What makes a better minibinder against ALG13

The target is the UDP-N-acetylglucosamine transferase subunit ALG13, from the CS clade.

Target sequence: MPANERAVFVTVGTTKFETLVERVDSLELLRALKDKGYTKLVIQKGNGSYCPSVIVPKGQTKGTTEGVDVEYFDYSPSLAAYITSAALVISHAGSGSIFETLTAGVPLIVVPNPLLMDNHQVELGEQLAAMGHLVSAAPEQLLAAVRSFDPARLKPYVKGSAAGMAAAIDKQLGFTP

Starting binder: MSEEELRDELISEFLYLIFNPKYLRRRYEEPGGFSKEKIKKAYEQVAKELGSSELEELVEKFF

Here is the predicted structure of the unmutated complex.
Amino acid sequence: MPANERAVFVTVGTTKFETLVERVDSLELLRALKDKGYTKLVIQKGNGSYCPSVIVPKGQTKGTTEGVDVEYFDYSPSLAAYITSAALVISHAGSGSIFETLTAGVPLIVVPNPLLMDNHQVELGEQLAAMGHLVSAAPEQLLAAVRSFDPARLKPYVKGSAAGMAAAIDKQLGFTP
Amino acid sequence: MSEEELRDELISEFLYLIFNPKYLRRRYEEPGGFSKEKIKKAYEQVAKELGSSELEELVEKFF
């Protein structure tokens, strides 16, 4: 890894979220990231048909644009390394992605999909944002959210032991040690 | 630790378990598993035993 690399990882998980991919395929957003010292942008776009073509040369999956290395791919067997090596994750509102990122201690912007009207995962992102653990931003607000983003203002997410609470719930369900 | 910090930790643990049920003894798997209502009642009872109206509200919101 280059010594000065500060990567931003964008992920849609297993969902189709073309609006997010389109919003991150933007010179304005790339410049905002560069101004904050990010040097690389990695986009996991899923199976949507939209392919970044503003910040990556047409027909290619990698490039360097205005001094920022940019790449995209559809899927990987594991996203863990992308998350743990990132300086910022911009993620769809999937609970798996949210908790994996928070547990890794990586700064997180959650972007809910406006086409998913009654989604408990949207409510999860809003709850954790209200607690100060992440920033939640609609796709149309993403640029402003990046411009104002300050990871030092996030409250650390401390994963407590779930064992005691899990045992209490299991006891209510009739299980004993 | 402040009372506010303890409250936030309990809320965070509760949310984590609601969205990661694999940390329970896998009673939520479809074949032969507990009903969603029985699972909800278990979470409700734990929230009541902890004396937290916030946790009770989370059960209603997320179940």
């Amino acid at each position: 890894m280059p010594a000065n690399e500060r990567a931003v990882f964008v992920t849609v998980g297993t969902t189709k979220f073309e609006t997010l991919v389109e919003r991150v395929d933007s010179l304005e957003l790339l410049r905002a990231l560069k101004d904050k010292g990010y040097t690389k942008l990695v986009i996991q776009k899923g199976n949507g048909s939209y392919c970044p073509s503003v910040i990556v040369p047409k027909g290619q999956t990698k490039g360097t644009t205005e001094g920022v290395d940019v790449e995209y791919f559809d899927y990987s067997p594991s996203l863990a390394a992308y998350i743990t090596s990132a300086a910022l994750v911009i993620s769809h509102a999937g609970s798996g992605s949210i908790f994996e990122t928070l547990t890794a201690g990586v700064p997180l912007i959650v972007v809910p999909n406006p086409l998913l009207m009654d989604n408990h995962q949207v409510e999860l992102g809003e709850q954790l944002a209200a607690m100060g653990h992440l920033v939640s931003a609609a796709p149309e607000q993403l640029l402003a959210a990046v411009r104002s983003f300050d990871p030092a203002r996030l409250k650390p997410y401390v994963k407590g032991s779930a064992a005691g609470m899990a045992a209490a719930i299991d006891k209510q369900l009739g299980f004993t040690p | 630790m402040s009372e506010e910090e303890l409250r936030d930790e309990l809320i965070s643990e509760f949310l984590y378990l609601i969205f990661n049920p694999k940390y329970l003894r896998r009673r939520y798997e479809e074949p032969g598993g507990f009903s969603k209502e029985k699972i909800k009642k278990a979470y409700e009872q734990v929230a009541k035993e902890l004396g937290s109206s916030e946790l009770e509200e989370l059960v209603e919101k997320f179940f």

All structures and effects on binding described here are computed predictions, not measurements.

Mutant 1. V46L lengthens a side chain in the binder's third helix that rests against target Ala168 and Ile169. Introduced into the binder, V46L gives a predicted affinity that is severely compromised. The mutant cannot be placed reliably on the target, so there are no new contacts to inspect. The site may depend on the particular shape of valine. The starting design remains the baseline.

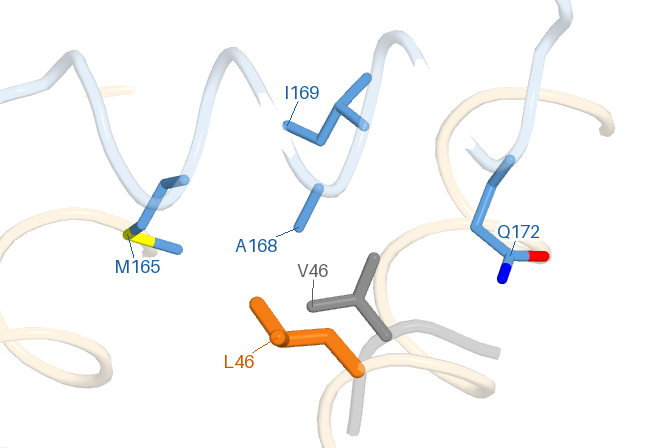
V46L beside target Met165, Ala168, Ile169 and Gln172, with the old side chain gray, the new one orange and the target's residues blue. Only one of the repeated predictions is pictured each time, with dashes for its possible hydrogen bonds; some don't hold up in repeat predictions, and the text doesn't count them.

Mutant 2. F62H replaces a phenylalanine in the binder's fourth helix that touches target His120, Glu123 and Leu124. All told, the F62H variant is predicted to bind more strongly. The histidine has no lasting partner, while binder Phe14 reaches target Ile169 and binder Leu15 reaches target Gln127. A more polar ring may suit this partly charged patch, though the contacts do not settle the cause. F62H joins the baseline.

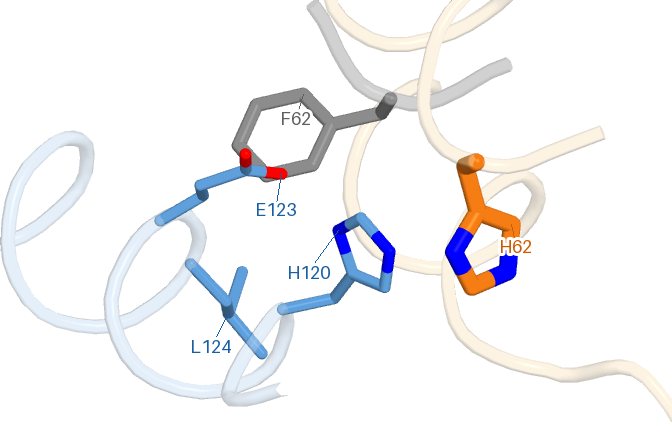
F62H with target His120, Glu123 and Leu124.

Mutant 3. Y43F removes the hydroxyl from a ring in the binder's third helix that lies against target Ile169. The prediction marks Y43F as probably a better binder. The ring keeps its partner, and nearby binder Val46 now also touches target Met165. Presumably these nonpolar surroundings favor a ring with no hydroxyl to satisfy. Y43F is carried forward.

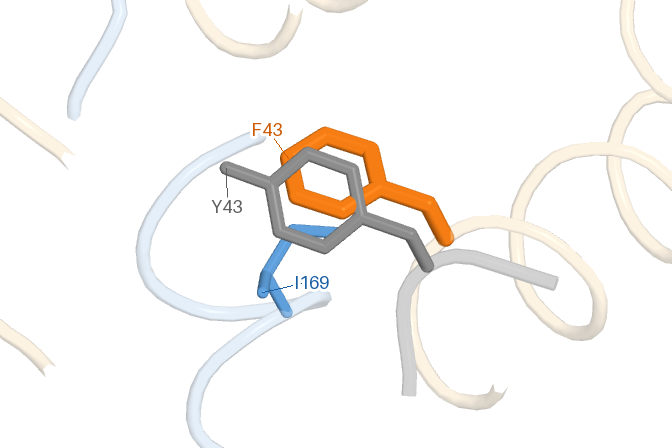
Y43F with target Ile169.

Mutant 4. E13S+Y16E+P31E alters the binder's first two helices. In the baseline, binder Glu13 touches target Ala162 and Met165, binder Tyr16 touches target Phe99, and binder Pro31 has no consistent partner. Introduce these replacements and what you get is a large improvement in predicted binding. The new Ser13 hydrogen-bonds to the backbone of target Ser161. The new Glu16 still touches target Phe99 and hydrogen-bonds to target Tyr157 and the Gly160 backbone, while the new Glu31 meets target Phe175. Binder Ser12 also gains a hydrogen bond to the backbone of target Val158. The first helix seems better matched to the polar groups of this target loop, but this mutant alone cannot apportion the credit. All three replacements enter the baseline.

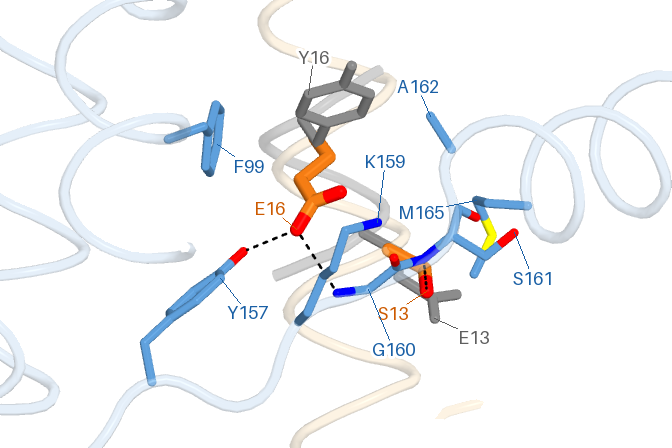
Y16E and E13S with target Phe99, Tyr157, Lys159, Gly160, Ser161, Ala162 and Met165.

Mutant 5. E9D+S13M+E31D shortens the binder glutamates that touch target Val158 and Phe175, and replaces the serine bonded to target Ser161. With these replacements, the computed affinity falls sharply. Binder Asp9 loses its partner, Asp31 only grazes target Phe175, and binder Met13 lies on the loop without the hydrogen bond. Shorter reach and added bulk may both contribute. The baseline stands.

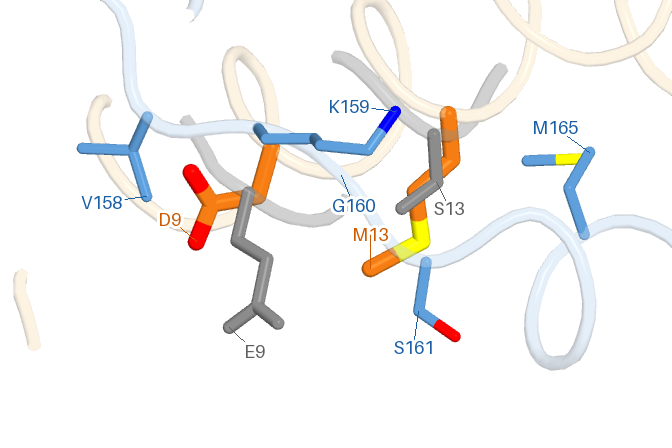
S13M and E9D with target Val158, Lys159, Gly160, Ser161 and Met165.

Mutant 6. V46I adds one carbon to the binder valine seated among target Met165, Ala168 and Ile169. Introduced into the baseline, V46I gives a modelled affinity that is greatly reduced. Isoleucine touches the same residues, but binder Glu49 loses its hydrogen bond to target Gln172, and binder Glu16 no longer presses against target Gly160. A change of shape here probably disturbs how the whole binder sits. Valine stays.

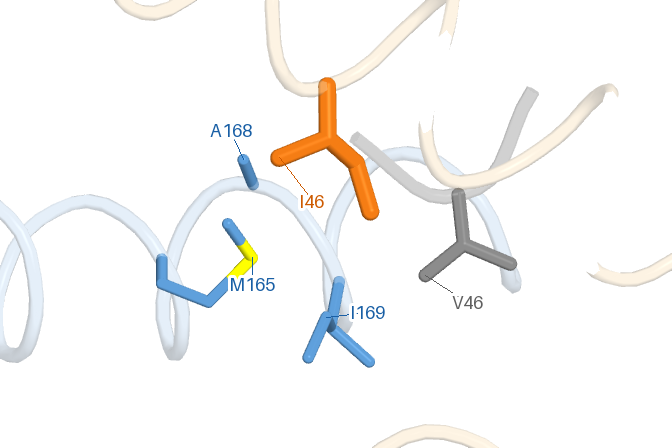
V46I with target Met165, Ala168 and Ile169, the old binder laid onto the new pose.

Mutant 7. R27F replaces an arginine in the binder's second helix that forms a salt bridge with target Asp170 and touches Phe175. All told, the R27F variant is expected to bind far more weakly. The ring finds target Ile169 and Leu173, but the salt bridge is gone. The new hydrophobic contact apparently cannot repay the loss of the charge pair. Arginine is retained.

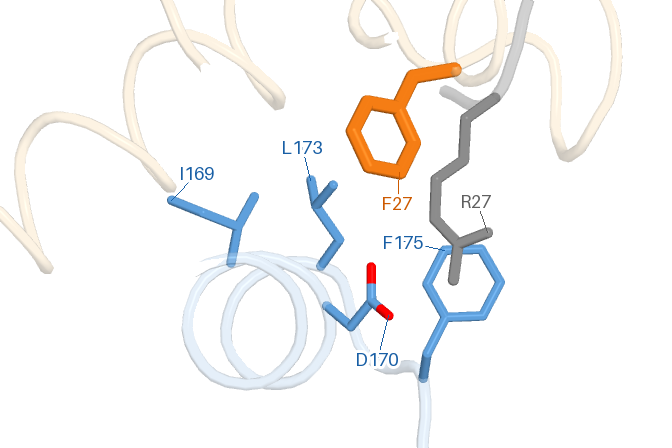
R27F with target Ile169, Asp170, Leu173 and Phe175, the old binder laid onto the new pose.

Mutant 8. E4Y+S12I+Q45H changes the binder's first and third helices. Binder Glu4 has no regular partner, Ser12 touches target Tyr157 and bonds to the Val158 backbone, and binder Gln45 touches target Gln172. The prediction marks this combination as probably a much worse binder. The new Tyr4 remains unengaged, and the new His45 hydrogen-bonds to target Gln172. Binder Ile12 touches target Met131, His133 and Tyr157, but the backbone bond disappears. Losing the serine hydroxyl is a plausible cause, though it is not isolated. Nothing is kept.

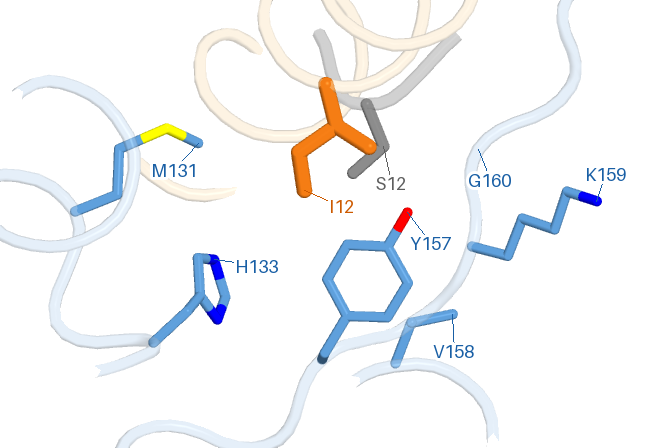
S12I with target Met131, His133, Tyr157, Val158, Lys159 and Gly160.

Mutant 9. S12Y+Y28F+Q45Y again changes the binder residues facing target Val158 and Gln172. It also removes the hydroxyl of binder Tyr28, which hydrogen-bonds from the second helix to target Asp170 and the Ala166 backbone. Introduce this set and what you get is a steep decline in predicted binding. No trustworthy arrangement of the complex emerges. Crowding at position 12 or lost hydrogen bonds at 28 could be responsible, but the replacements cannot be separated. The baseline is unchanged.

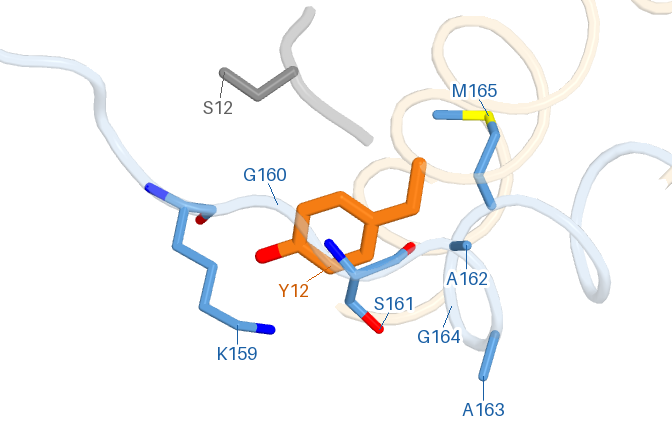
S12Y with target Lys159 through Met165, the variant laid onto the earlier design's pose.

Mutant 10. E16W replaces the binder glutamate that touches target Phe99 and hydrogen-bonds to target Tyr157 and the Gly160 backbone. With E16W, the predicted affinity falls. Tryptophan lies against target Phe99 and Ala162 but makes neither bond. This suggests that accepting hydrogen bonds matters more here than offering a broad aromatic surface. Glutamate stays.

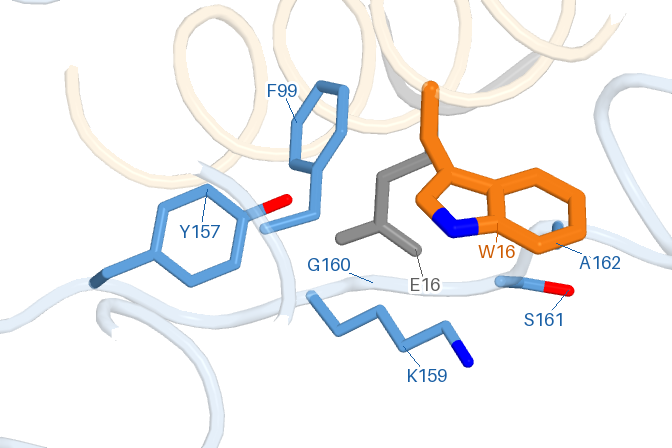
E16W with target Phe99, Tyr157, Lys159, Gly160, Ser161 and Ala162.

Mutant 11. S13E restores the starting residue where the binder's serine touches target Gly160, Ser161 and Met165. Introduced alone, S13E gives a computed affinity that is badly compromised. Glutamate keeps these contacts, even the backbone hydrogen bond, yet binder Asp8, Glu9 and Ser12 lose their hold on target Val158. Serine therefore matters in its own right, probably because its small size lets the helix settle close to the loop. Serine is retained.

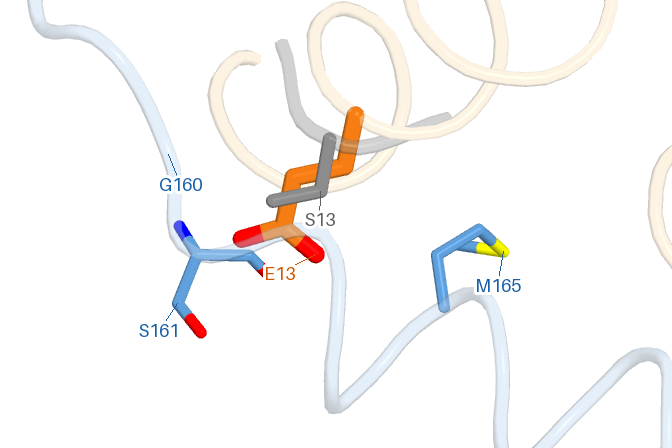
S13E with target Gly160, Ser161 and Met165.

Mutant 12. V46W puts a large ring where the binder's valine meets target Met165, Ala168 and Ile169. All told, the V46W variant is modelled to bind more weakly. Tryptophan keeps target Met165 and Ile169 but loses Ala168, and polar contacts appear elsewhere, including a salt bridge from binder Glu4 to target Lys155. The penalty is smaller than for leucine or isoleucine, so size alone does not explain this position. The baseline keeps valine.

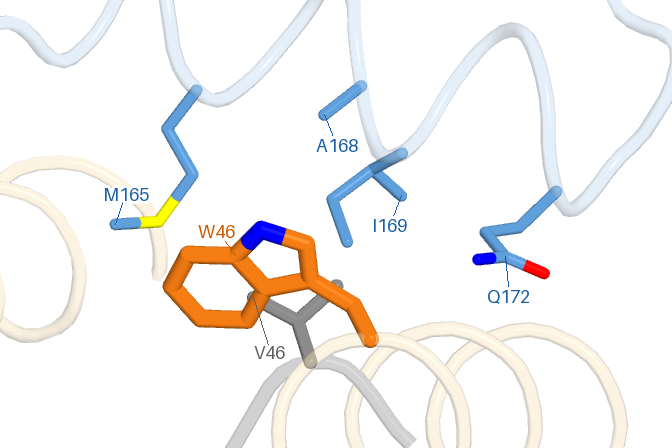
V46W with target Met165, Ala168, Ile169 and Gln172.

Mutant 13. E16Y+Q45K+H62F replaces the binder glutamate bonded to target Tyr157 and Gly160, the glutamine beside target Gln172, and the histidine that now hydrogen-bonds to target Glu123. The prediction marks this set as probably a far worse binder. Binder Tyr16 touches target Phe99, Lys159 and Ala162, and binder Phe62 touches target His120 and Glu123, neither keeping the old hydrogen bonds. The lysine still meets target Gln172. Trading polar bonds for ring contacts is a likely cost, consistent with mutants 2 and 10, though no single replacement can be blamed. None is adopted.

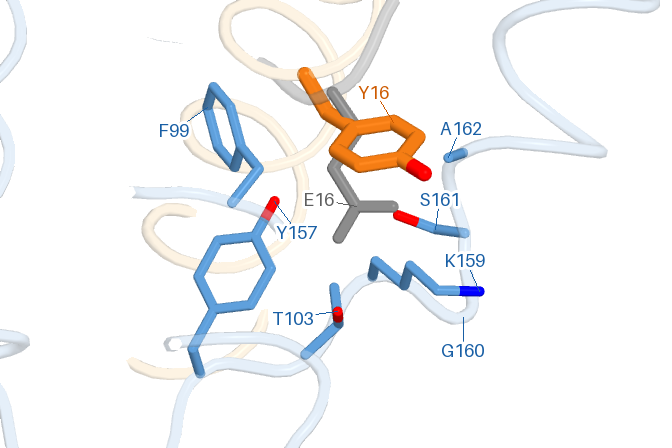
E16Y with target Phe99, Thr103, Tyr157, Lys159, Gly160, Ser161 and Ala162.

Mutant 14. D8E lengthens an acid in the binder's first helix that forms a salt bridge with target Lys155 and touches Val158. Introduce D8E and what you get is no real shift in predicted binding. Glutamate keeps both interactions, suggesting that either length can deliver the charge. The baseline keeps aspartate.

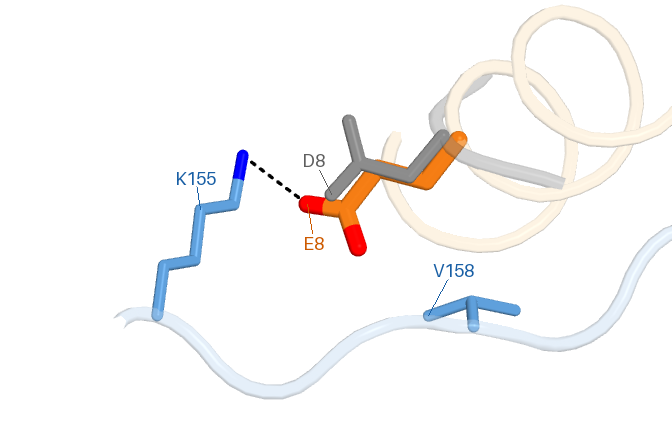
D8E with target Lys155 and Val158.

Mutant 15. Y23R replaces a tyrosine in the binder's second helix that rests on target Ala166. With Y23R, the expected affinity stays about where it was. Arginine lies against target Ala162 and Ala163 instead, so one modest patch of contact seems to substitute for another. Tyrosine remains.

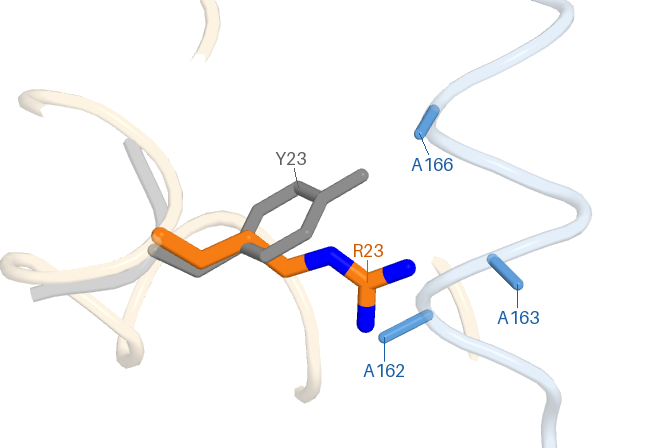
Y23R with target Ala162, Ala163 and Ala166.

Mutant 16. Y28Q replaces the binder tyrosine that lies against target Ile169, Leu173 and Phe175 while bonding to Asp170 and the Ala166 backbone. Introduced into the binder, Y28Q gives a predicted affinity that is reduced. Glutamine makes no persistent contact. Binder Tyr23 picks up target Ile169 and Asp170, but apparently cannot make up for a ring that supplies both packing and hydrogen bonds at position 28. The replacement is dropped.

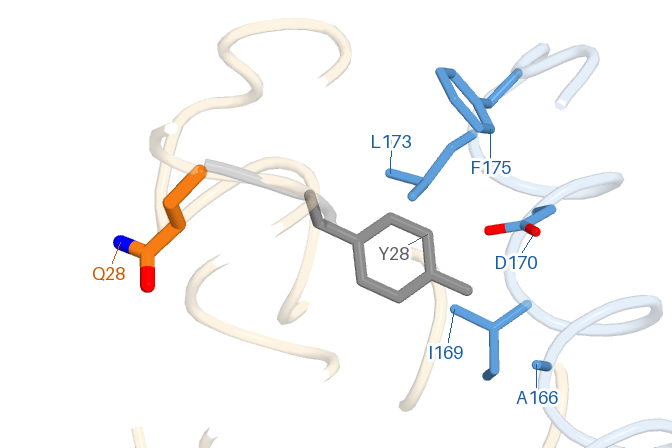
Y28Q with target Ala166, Ile169, Asp170, Leu173 and Phe175.

The best design overall is mutant 4, which carries E13S+Y16E+P31E+Y43F+F62H. It has a confidently modelled interface and is predicted to bind far better than the start.

Final binder: MSEEELRDELISSFLELIFNPKYLRRRYEEEGGFSKEKIKKAFEQVAKELGSSELEELVEKHF

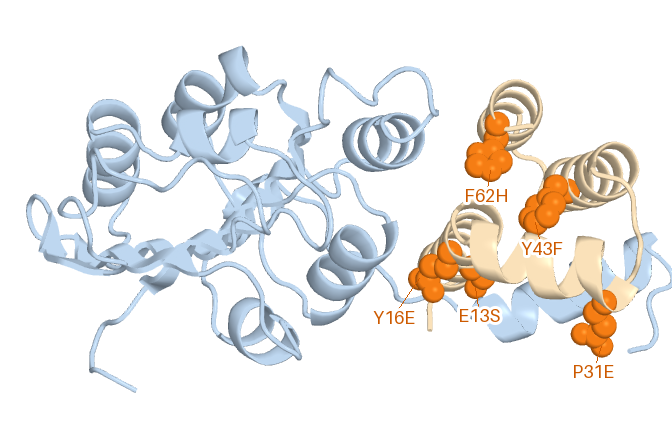
The whole final complex, with the target pale blue, the binder pale orange and the side chains that differ from the start as orange spheres.

Along the target loop from Lys155 to Ser161, the predictions favor small or acidic side chains on the binder's first helix. They accept either acid at position 8, opposite target Lys155, and prefer serine at 13 and a hydrogen-bonding glutamate at 16. Serine at 12 also bonds to the loop's backbone, although its replacements are tested only in combinations.

Along the target stretch from Met165 to Phe175, the predictions favor a well-fitted hydrophobic face with polar partners for target Asp170. In the binder, that means valine at 46, phenylalanine at 43, tyrosine at 28 and arginine at 27. Near target Glu123, histidine is preferred to phenylalanine at binder position 62, while position 23 accepts tyrosine or arginine.

The predictions argue against long side chains at binder position 13 and probably 12, aromatic rings at 16, and leucine, isoleucine or tryptophan at 46. They also disfavor giving up the salt bridge at 27 or the tyrosine at 28. On this target, added hydrophobic contact is generally not expected to repay the loss of a well-placed polar bond.